# Substitutions in a nanobody against a bacterial nucleotidyl transferase domain

The starting design was a 114-residue nanobody that sat across helices, strands and loops of its target, a bacterial polymerase nucleotidyl transferase domain-containing protein. All structures and binding outcomes here were predicted, and none was measured.

Target: MDNYNQIYLAKIKEIILSIIDTKEYKVFLFGSRATKKFKRYSDVDIGLLGNKPVGNAYYKIINKIEESDIPYKVDIVDFALVDEQFKKIALEEIEIWNDPKYS

Starting nanobody: QVQLQESGGGLVQAGGSLRLSCAASGSITSRSSMGWYRQAPGKQREFVAISAGSAKYYAGSVKGRFTISRDNAKNTVYLQMNSLEPEDTAVYYCNVGLDGTQYWGQGTQVTVSA

The predicted pose of the binder on its target:
């Protein structure tokens, strides 16, 4: 089971990083999968964080994921658009997939 | 512009339950944050619960008793409040973060009697 999860998480990561501007946006897993308290079929929550909203890349990512064979619901959240309290809490425990500082 | 209308408040005995609703007048996407804050008399507004995507976060004082949920098709966020205590008495405000702007409802009164 973990091998299947890792395969699909890697596929999600590959799709996102092929579309997002990796020099401008931090990309990270958050929510239950980042805290490792998820159930087998938990949604995958991906955060995108830059100085500006992601814009059209958001829809390109969603469309590419829907075209794929990924069996999970993948939620893409633009952290430029969320409440500051949500951002503070969610960022306490994340798994980084891309960091513009080191890319 | 987003306008928010809270409902479902009222008077309830300790141990009881209430369900708050907050309907948004604009299009709300799954990437927006929606949540609840509350303010008791003489106190500052405090965080209660918030969600974005499938992630949900709660203040420690309500964790296990309150549940936030949302229905994107109805542009509505809910707060199910169980095992209510007198200390939960407050005006509850809906909050939506959208496109970098925070929107607030006018509030709904919840009063929990001993």
């Amino acid at each position: 089971m973990d091998n299947y999860n890792q395969i699909y998480l890697a596929k999600i990561k590959e799709i996102i990083l092929s579309i997002i501007d990796t020099k401008e946006y931090k990309v990270f897993l958050f929510g239950s999968r980042a805290t490792k308290k998820f159930k087998r079929y938990s949604d995958v929550d991906i955060g995108l964080l830059g100085n500006k909203p992601v814009g059209n890349a958001y829809y390109k990512i969603i469309n590419k994921i829907e075209e794929s064979d990924i069996p999970y619901k993948v939620d893409i959240v633009d952290f430029a658009l969320v409440d500051e309290q949500f951002k503070k809490i969610a960022l306490e425990e994340i798994e980084i997939w891309n960091d513009p500082k080191y890319s | 512009q987003v306008q928010l209308q809270e409902s479902g408040g009222g008077l309830v005995q300790a141990g009881g339950s209430l369900r708050l609703s907050c309907a948004a007048s604009g299009s709300i996407t799954s990437r927006s944050s929606m949540g609840w804050y509350r303010q008791a008399p003489g106190k500052q507004r405090e965080f209660v619960a918030i969600s974005a995507g499938s992630a949900k976060y709660y203040a420690g004082s309500v964790k296990g008793r309150f549940t936030i949920s949302r229905d994107n098709a109805k542009n509505t966020v809910y707060l199910q409040m169980n095992s209510l205590e007198p200390e939960d008495t407050a005006v509850y405000y809906c909050n939506v973060g959208l496109d970098g702007t925070q929107y607030w409802g006018q509030g709904t009164q919840v009063t929990v009697s001993a």

Numbering is sequential along each chain. In the binder's CDR1, Arg31 lay against target Tyr58 and Leu81, and Ser33 met Val82 and Asp83. CDR2 stretched from the target's acidic Asp43 and Asp45 to a hydrophobic patch of Phe30, Phe86, Ile89 and Ala90. From the framework, Tyr37 hydrogen-bonded to target Asp83, and Phe47 covered Gln85 and Ile89. Each mutant was compared with its parent, the best design so far.

1. Serine 54 to threonine came with tyrosine 57 to tryptophan. Ser54 had touched target Asp43 and hydrogen-bonded to Asp45, while Tyr57 lay on Phe86, Ile89 and Ala90. What the pair produced was weaker predicted binding. The mutant could not be placed reliably, so any role for the added bulk is conjecture.

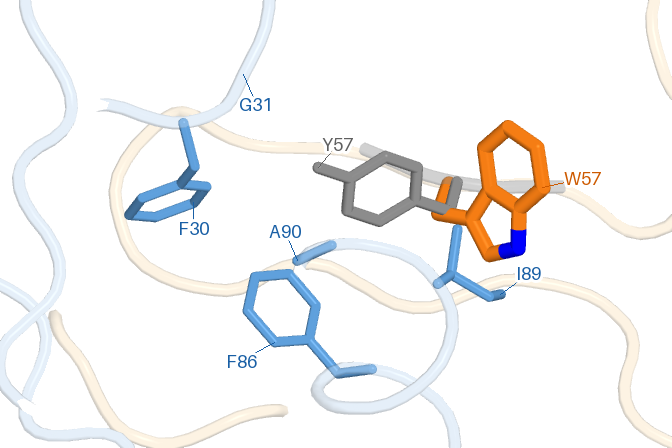
Tyrosine 57 to tryptophan, overlaid on the parent's pose near target Phe30, Phe86 and Ile89, with the old side chain gray, the new orange and target residues blue. Here and below, any dashes link polar atoms that lie close in one sampled model; the text counts only contacts that most of the models share.

2. Serine 32 to asparagine, at a position without steady contact, accompanied tyrosine 57 to asparagine on the hydrophobic patch. Predicted affinity was severely compromised. No dependable pose emerged; a small polar amide probably covers that patch poorly, though it was not tested alone.

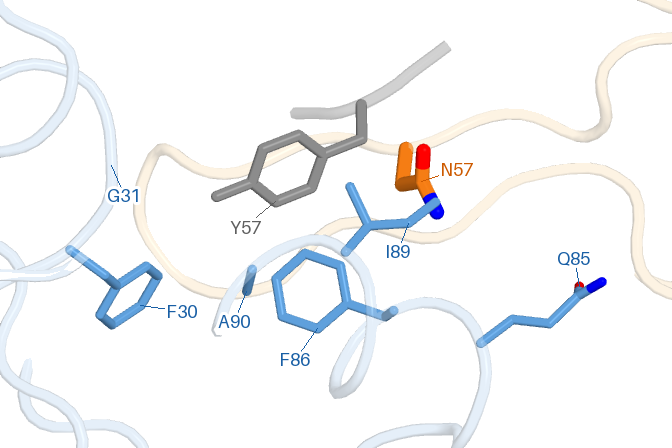
Tyrosine 57 to asparagine beside target Phe30, Phe86 and Ile89.

3. Serine 32 to asparagine was next paired with glycine 97 to tyrosine in CDR3, where the glycine had only grazed target Leu81. Per the model, this probably boosted affinity, and the mutant became the parent. Tyr97 spread over target Leu81, Val82 and Asp83, whereas Asn32 just brushed Leu81. Asp83 gained a hydrogen bond from binder Gln102 and lost contact with binder Ile50. The ring's added surface is a plausible explanation, but the substitutions were not separated.

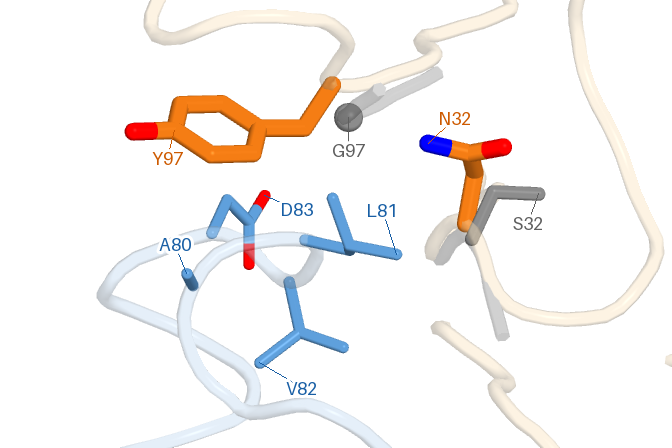
Glycine 97 to tyrosine and serine 32 to asparagine, with target Leu81, Val82 and Asp83.

4. Serine 54 to arginine replaced a residue that touched target Asp43 and hydrogen-bonded to Asp45 and, through its backbone, Asp75. The prediction suggested a more potent binder, and this became the parent. Arg54 gave up the Asp45 bonds but formed a salt bridge with Asp43 and lay along Lys73 and Asp75. A long cation apparently suited this acidic corner, despite the like charge on Lys73.

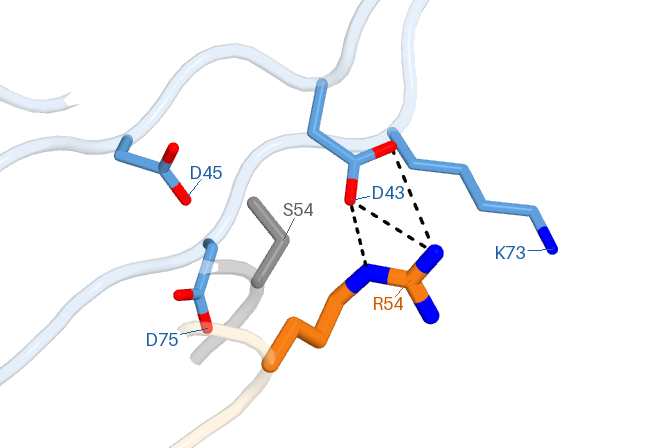
Serine 54 to arginine among target Asp43, Asp45, Lys73 and Asp75.

5. Asparagine 95 to lysine and tyrosine 97 to asparagine altered CDR3, where Asn95 had skimmed target Asp83 and Tyr97 covered Leu81 through Asp83. What resulted was weaker predicted binding. Lys95 made a salt bridge with Asp83 and Asn97 bonded to the Val82 backbone, but position 97 left Leu81, and binder Ser33 and Gln102 each lost a hydrogen bond. The new polar contacts seemingly could not repay those losses.

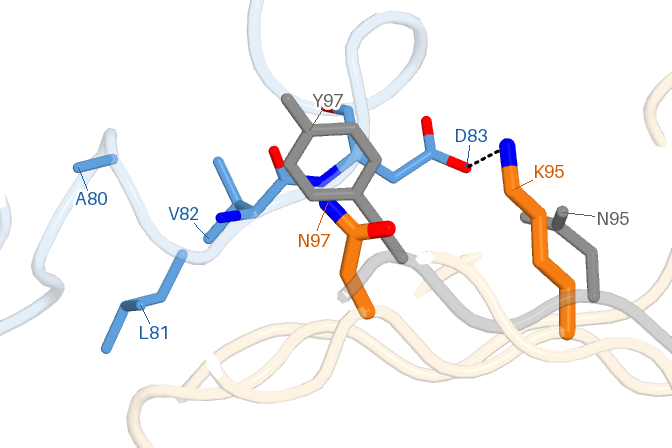
Tyrosine 97 to asparagine and asparagine 95 to lysine, with target Leu81, Val82 and Asp83.

6. Asparagine 32 to leucine, at the fringe of target Leu81, came with tyrosine 57 to leucine on the hydrophobic patch. Computed affinity was badly compromised. Leu32 settled against Leu81 and Leu57 kept the tyrosine's partners, although binder Ala55 lost Phe86. These contacts hardly explain so large a drop; perhaps a flat ring fits the patch better.

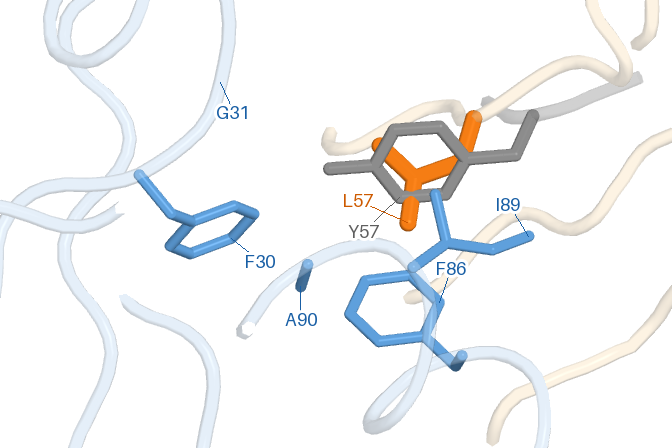
Tyrosine 57 to leucine beside target Phe86, Ile89 and Ala90.

7. Tyrosine 57 to phenylalanine and tyrosine 97 to phenylalanine removed the hydroxyls from the rings on the hydrophobic patch and on target Leu81 through Asp83. According to the model, affinity probably rose, and both were carried forward. Phe57 added target Phe30 to its contacts, while Phe97 kept the same partners. A less polar ring may nestle better into the patch, but either substitution could have contributed.

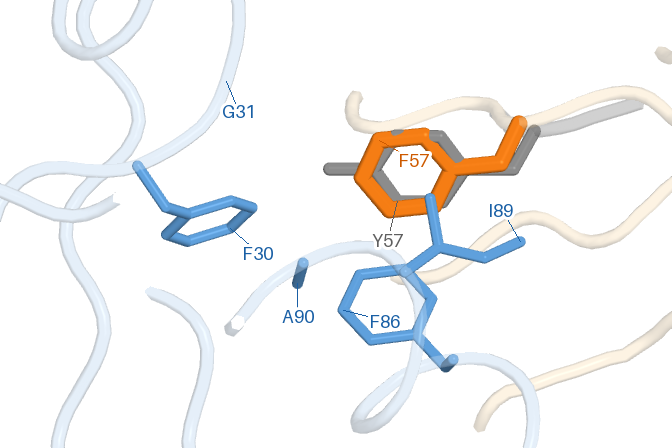
Tyrosine 57 to phenylalanine with target Phe30, Phe86, Ile89 and Ala90.

8. Phenylalanine 57 to tryptophan, made alone, enlarged the ring lying on target Phe30, Phe86, Ile89 and Ala90. It was predicted to render the binder much less potent. Trp57 reached all four, but binder Ala55 lost Phe30 and binder Ile50 picked up Gln85. I suspect the indole was too large to fit without disturbing CDR2.

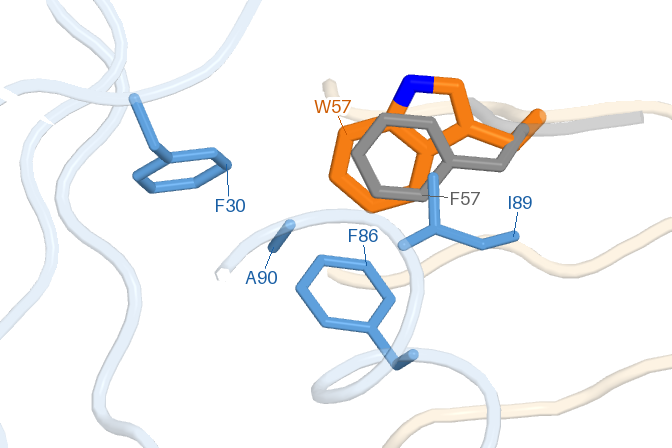
Phenylalanine 57 to tryptophan with target Phe30, Phe86, Ile89 and Ala90.

9. Arginine 31 to proline was combined with asparagine 32 to histidine. Asn32 had grazed target Leu81, while Arg31 rested on Tyr58 and Leu81, hydrogen-bonded to Tyr59 and formed a salt bridge with Asp78. What these produced in the model was weaker binding. His32 leaned on Leu81, but Pro31 made no lasting contact, and losing the arginine's network was the likely cost.

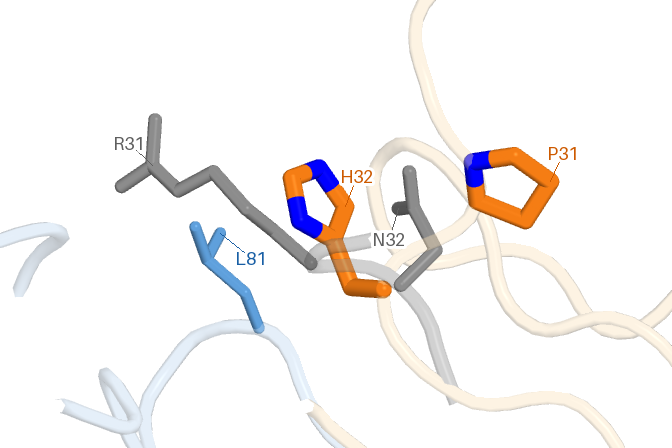
Arginine 31 to proline and asparagine 32 to histidine near target Leu81, with the parent overlaid on the mutant's pose.

10. Serine 33 to isoleucine came with phenylalanine 97 to tryptophan. Ser33 had touched target Val82 and hydrogen-bonded to the backbones of Leu81 and Asp83, the stretch that Phe97 also covered. Expected affinity was heavily compromised. There was no trustworthy pose, but two larger side chains may have crowded this short segment.

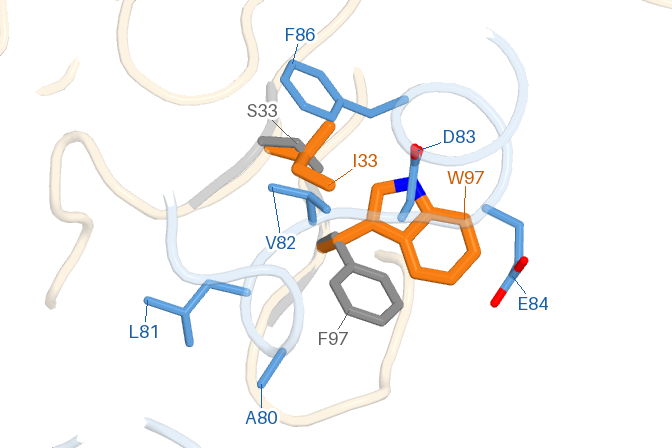
Phenylalanine 97 to tryptophan and serine 33 to isoleucine, overlaid on the parent's pose near target Leu81, Val82 and Asp83.

11. Glycine 53 to serine, at the edge of target Asp75, accompanied phenylalanine 57 to isoleucine on the hydrophobic patch. Per the model, this probably lowered affinity. Ile57 kept the patch contacts and Ser53 bonded to the target's Leu81 backbone, but the nanobody shifted. Binder Arg31 left Tyr58 and Asp78 for Val82 and Asp83, and Ser33 lost its bond to Leu81, apparently a poor exchange.

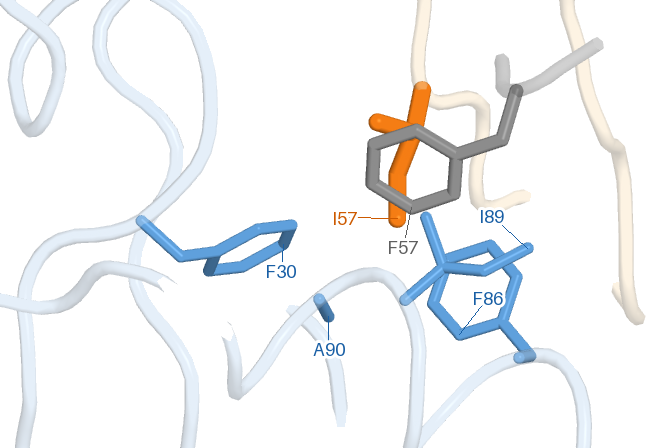
Phenylalanine 57 to isoleucine beside target Phe30, Phe86 and Ile89.

12. Isoleucine 50 to phenylalanine and arginine 54 to tyrosine replaced residues lying on target Phe86 and bridging to Asp43, respectively. The modelled binder appeared far less potent than its parent. It found no convincing pose. Tyrosine cannot supply the salt bridge, and a ring at 50 may have crowded Phe86.

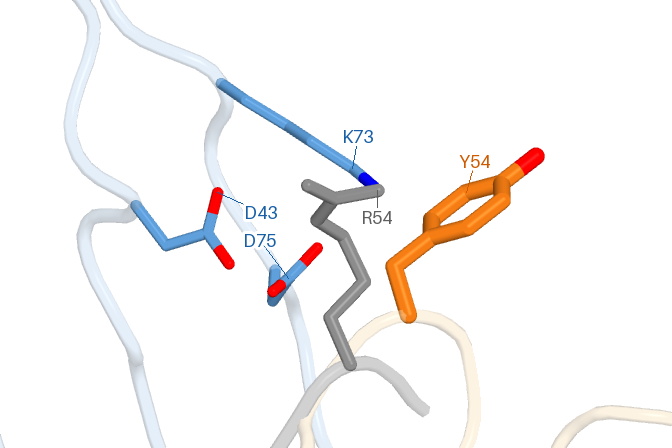
Arginine 54 to tyrosine with target Asp43, Lys73 and Asp75.

13. Phenylalanine 57 to leucine, on the hydrophobic patch, was paired with phenylalanine 97 to tyrosine, over target Leu81 through Asp83. What followed was much weaker predicted binding. Tyr97 held its contacts, but Leu57 missed target Phe30, and binder Ala55 and Arg54 no longer rested against Phe86 and Asp43, respectively. Since earlier parents carried Tyr97, leucine is the likelier cause.

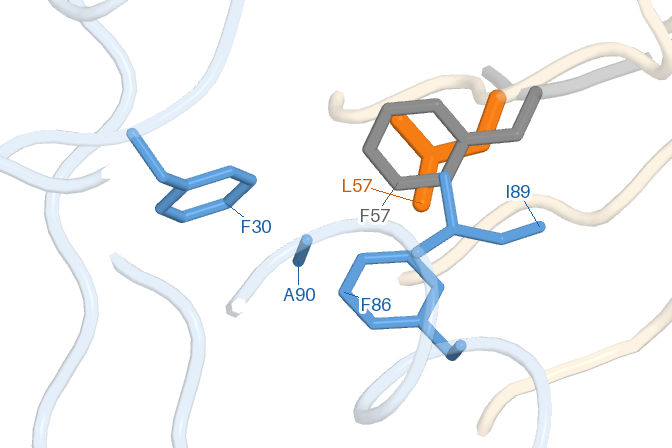
Phenylalanine 57 to leucine beside target Phe30, Phe86 and Ile89.

14. Serine 33 to arginine, against the target's Leu81 to Asp83 backbone, came with arginine 54 to asparagine at the Asp43 salt bridge. Predicted affinity was greatly compromised. With the pose unresolved, I can only infer that arginine was too bulky at 33, that the charge was missed at 54, or both.

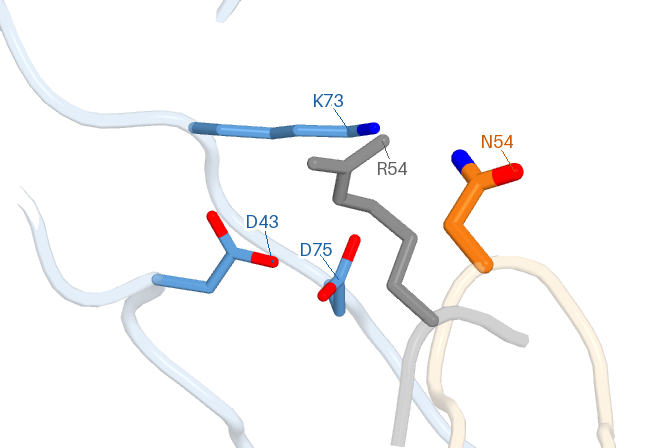
Arginine 54 to asparagine with target Asp43, Lys73 and Asp75.

15. Arginine 31 to tryptophan and arginine 54 to lysine replaced the salt-bridge partners of target Asp78 and Asp43. By the model's account, affinity probably fell steeply. Trp31 still covered Tyr58 and Leu81 but bonded to neither Tyr59 nor Asp78, and Lys54 retained only Asp75. Both bridges were gone, suggesting that arginine's reach and hydrogen-bonding geometry mattered as well as its charge.

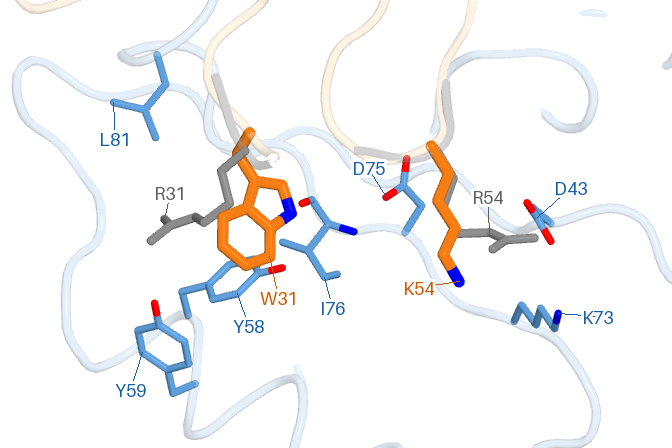
Arginine 31 to tryptophan and arginine 54 to lysine, with target Asp43, Tyr58, Tyr59, Asp75 and Leu81.

16. Serine 33 to arginine, beside target Val82, was joined by arginine 54 to aspartate, beside Asp43 and Asp75. The pair was predicted to leave the binder far less potent. No clear placement emerged. A carboxylate would presumably be repelled by those target aspartates, adding to any crowding at 33.

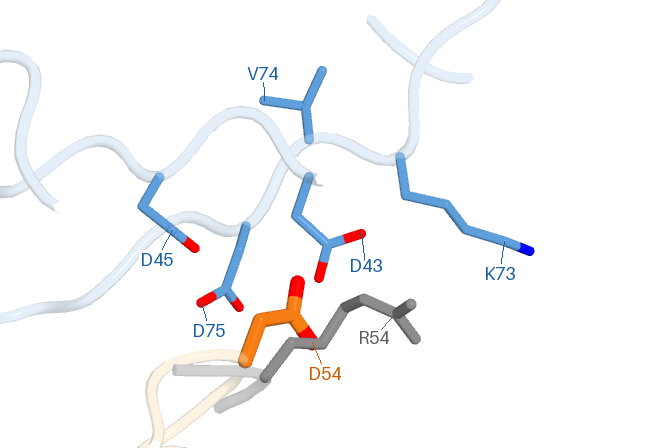
Arginine 54 to aspartate, overlaid on the parent's pose near target Asp43, Asp45, Lys73 and Asp75.

17. Serine 33 to arginine and phenylalanine 97 to tryptophan changed two residues that gripped target Leu81 through Asp83. What they produced was far weaker computed binding. The pose was uncertain; as in mutant 10, excess bulk seems plausible, but neither position can be singled out.

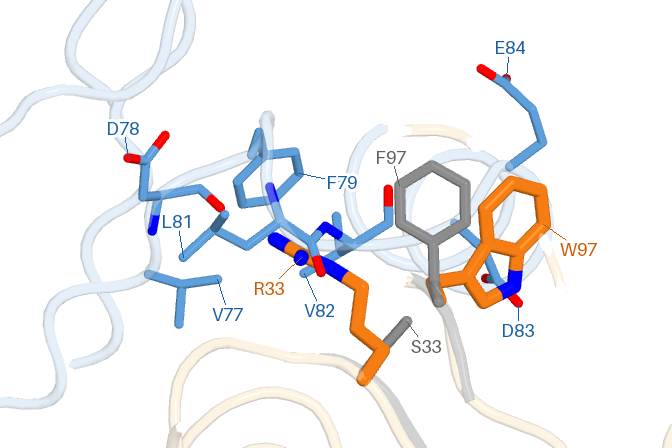
Phenylalanine 97 to tryptophan and serine 33 to arginine, overlaid on the parent's pose near target Leu81, Val82 and Asp83.

18. Serine 33 to aspartate came with serine 51 to tryptophan. Ser33 had bonded to the target backbone at Leu81 and Asp83, while Ser51 scarcely reached Phe86. Modelled affinity was severely compromised. No reliable complex was obtained, leaving repulsion from Asp83 and the tryptophan's size as possible reasons.

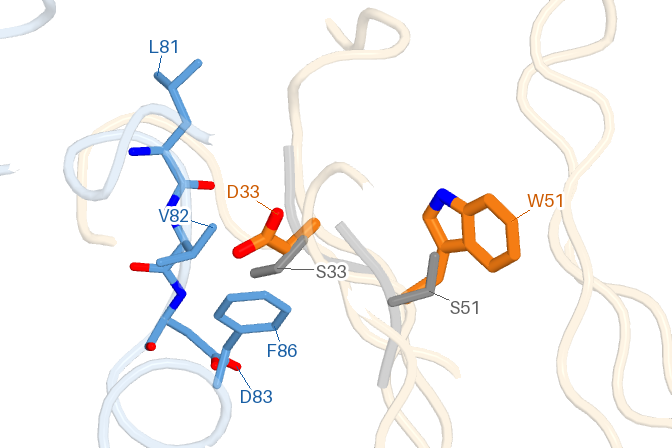
Serine 33 to aspartate and serine 51 to tryptophan, overlaid on the parent's pose near target Val82, Asp83 and Phe86.

The best design was mutant 7, predicted to bind far better than the start. It carried serine 32 to asparagine, serine 54 to arginine, tyrosine 57 to phenylalanine and glycine 97 to phenylalanine.

Final nanobody: QVQLQESGGGLVQAGGSLRLSCAASGSITSRNSMGWYRQAPGKQREFVAISAGRAKFYAGSVKGRFTISRDNAKNTVYLQMNSLEPEDTAVYYCNVFLDGTQYWGQGTQVTVSA

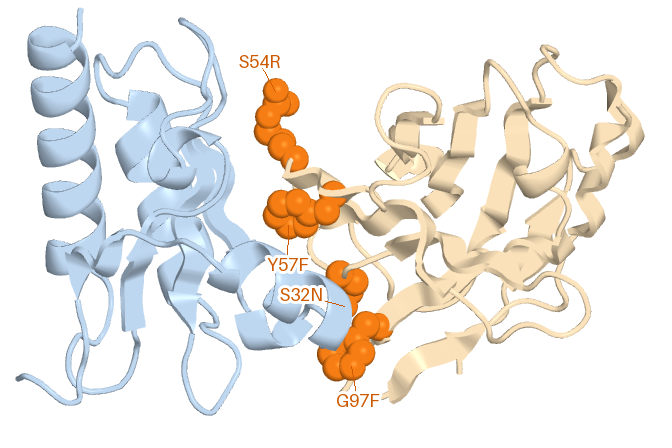
The final complex, with the target pale blue, the binder pale orange and the side chains that differ from the start as orange spheres.

The predictions favor a binder with two modest aromatic rings and two arginines. Phenylalanine at 57 covers the target's Phe30, Phe86, Ile89 and Ala90, supported by binder Phe47, Ile50, Ala52 and Ala55. Phenylalanine or tyrosine at 97 covers target Leu81 through Asp83, where a small serine at 33 bonds to the backbone and Gln102 bonds to Asp83. Arginines at 31 and 54 pair with target Asp78 and Asp43.

The predictions disfavor tryptophan at 57. On the less certain evidence of paired substitutions, they also argue against aliphatic or small polar residues there, asparagine or tryptophan at 97, bulk or charge at 33, and replacing either arginine, even with lysine at 54.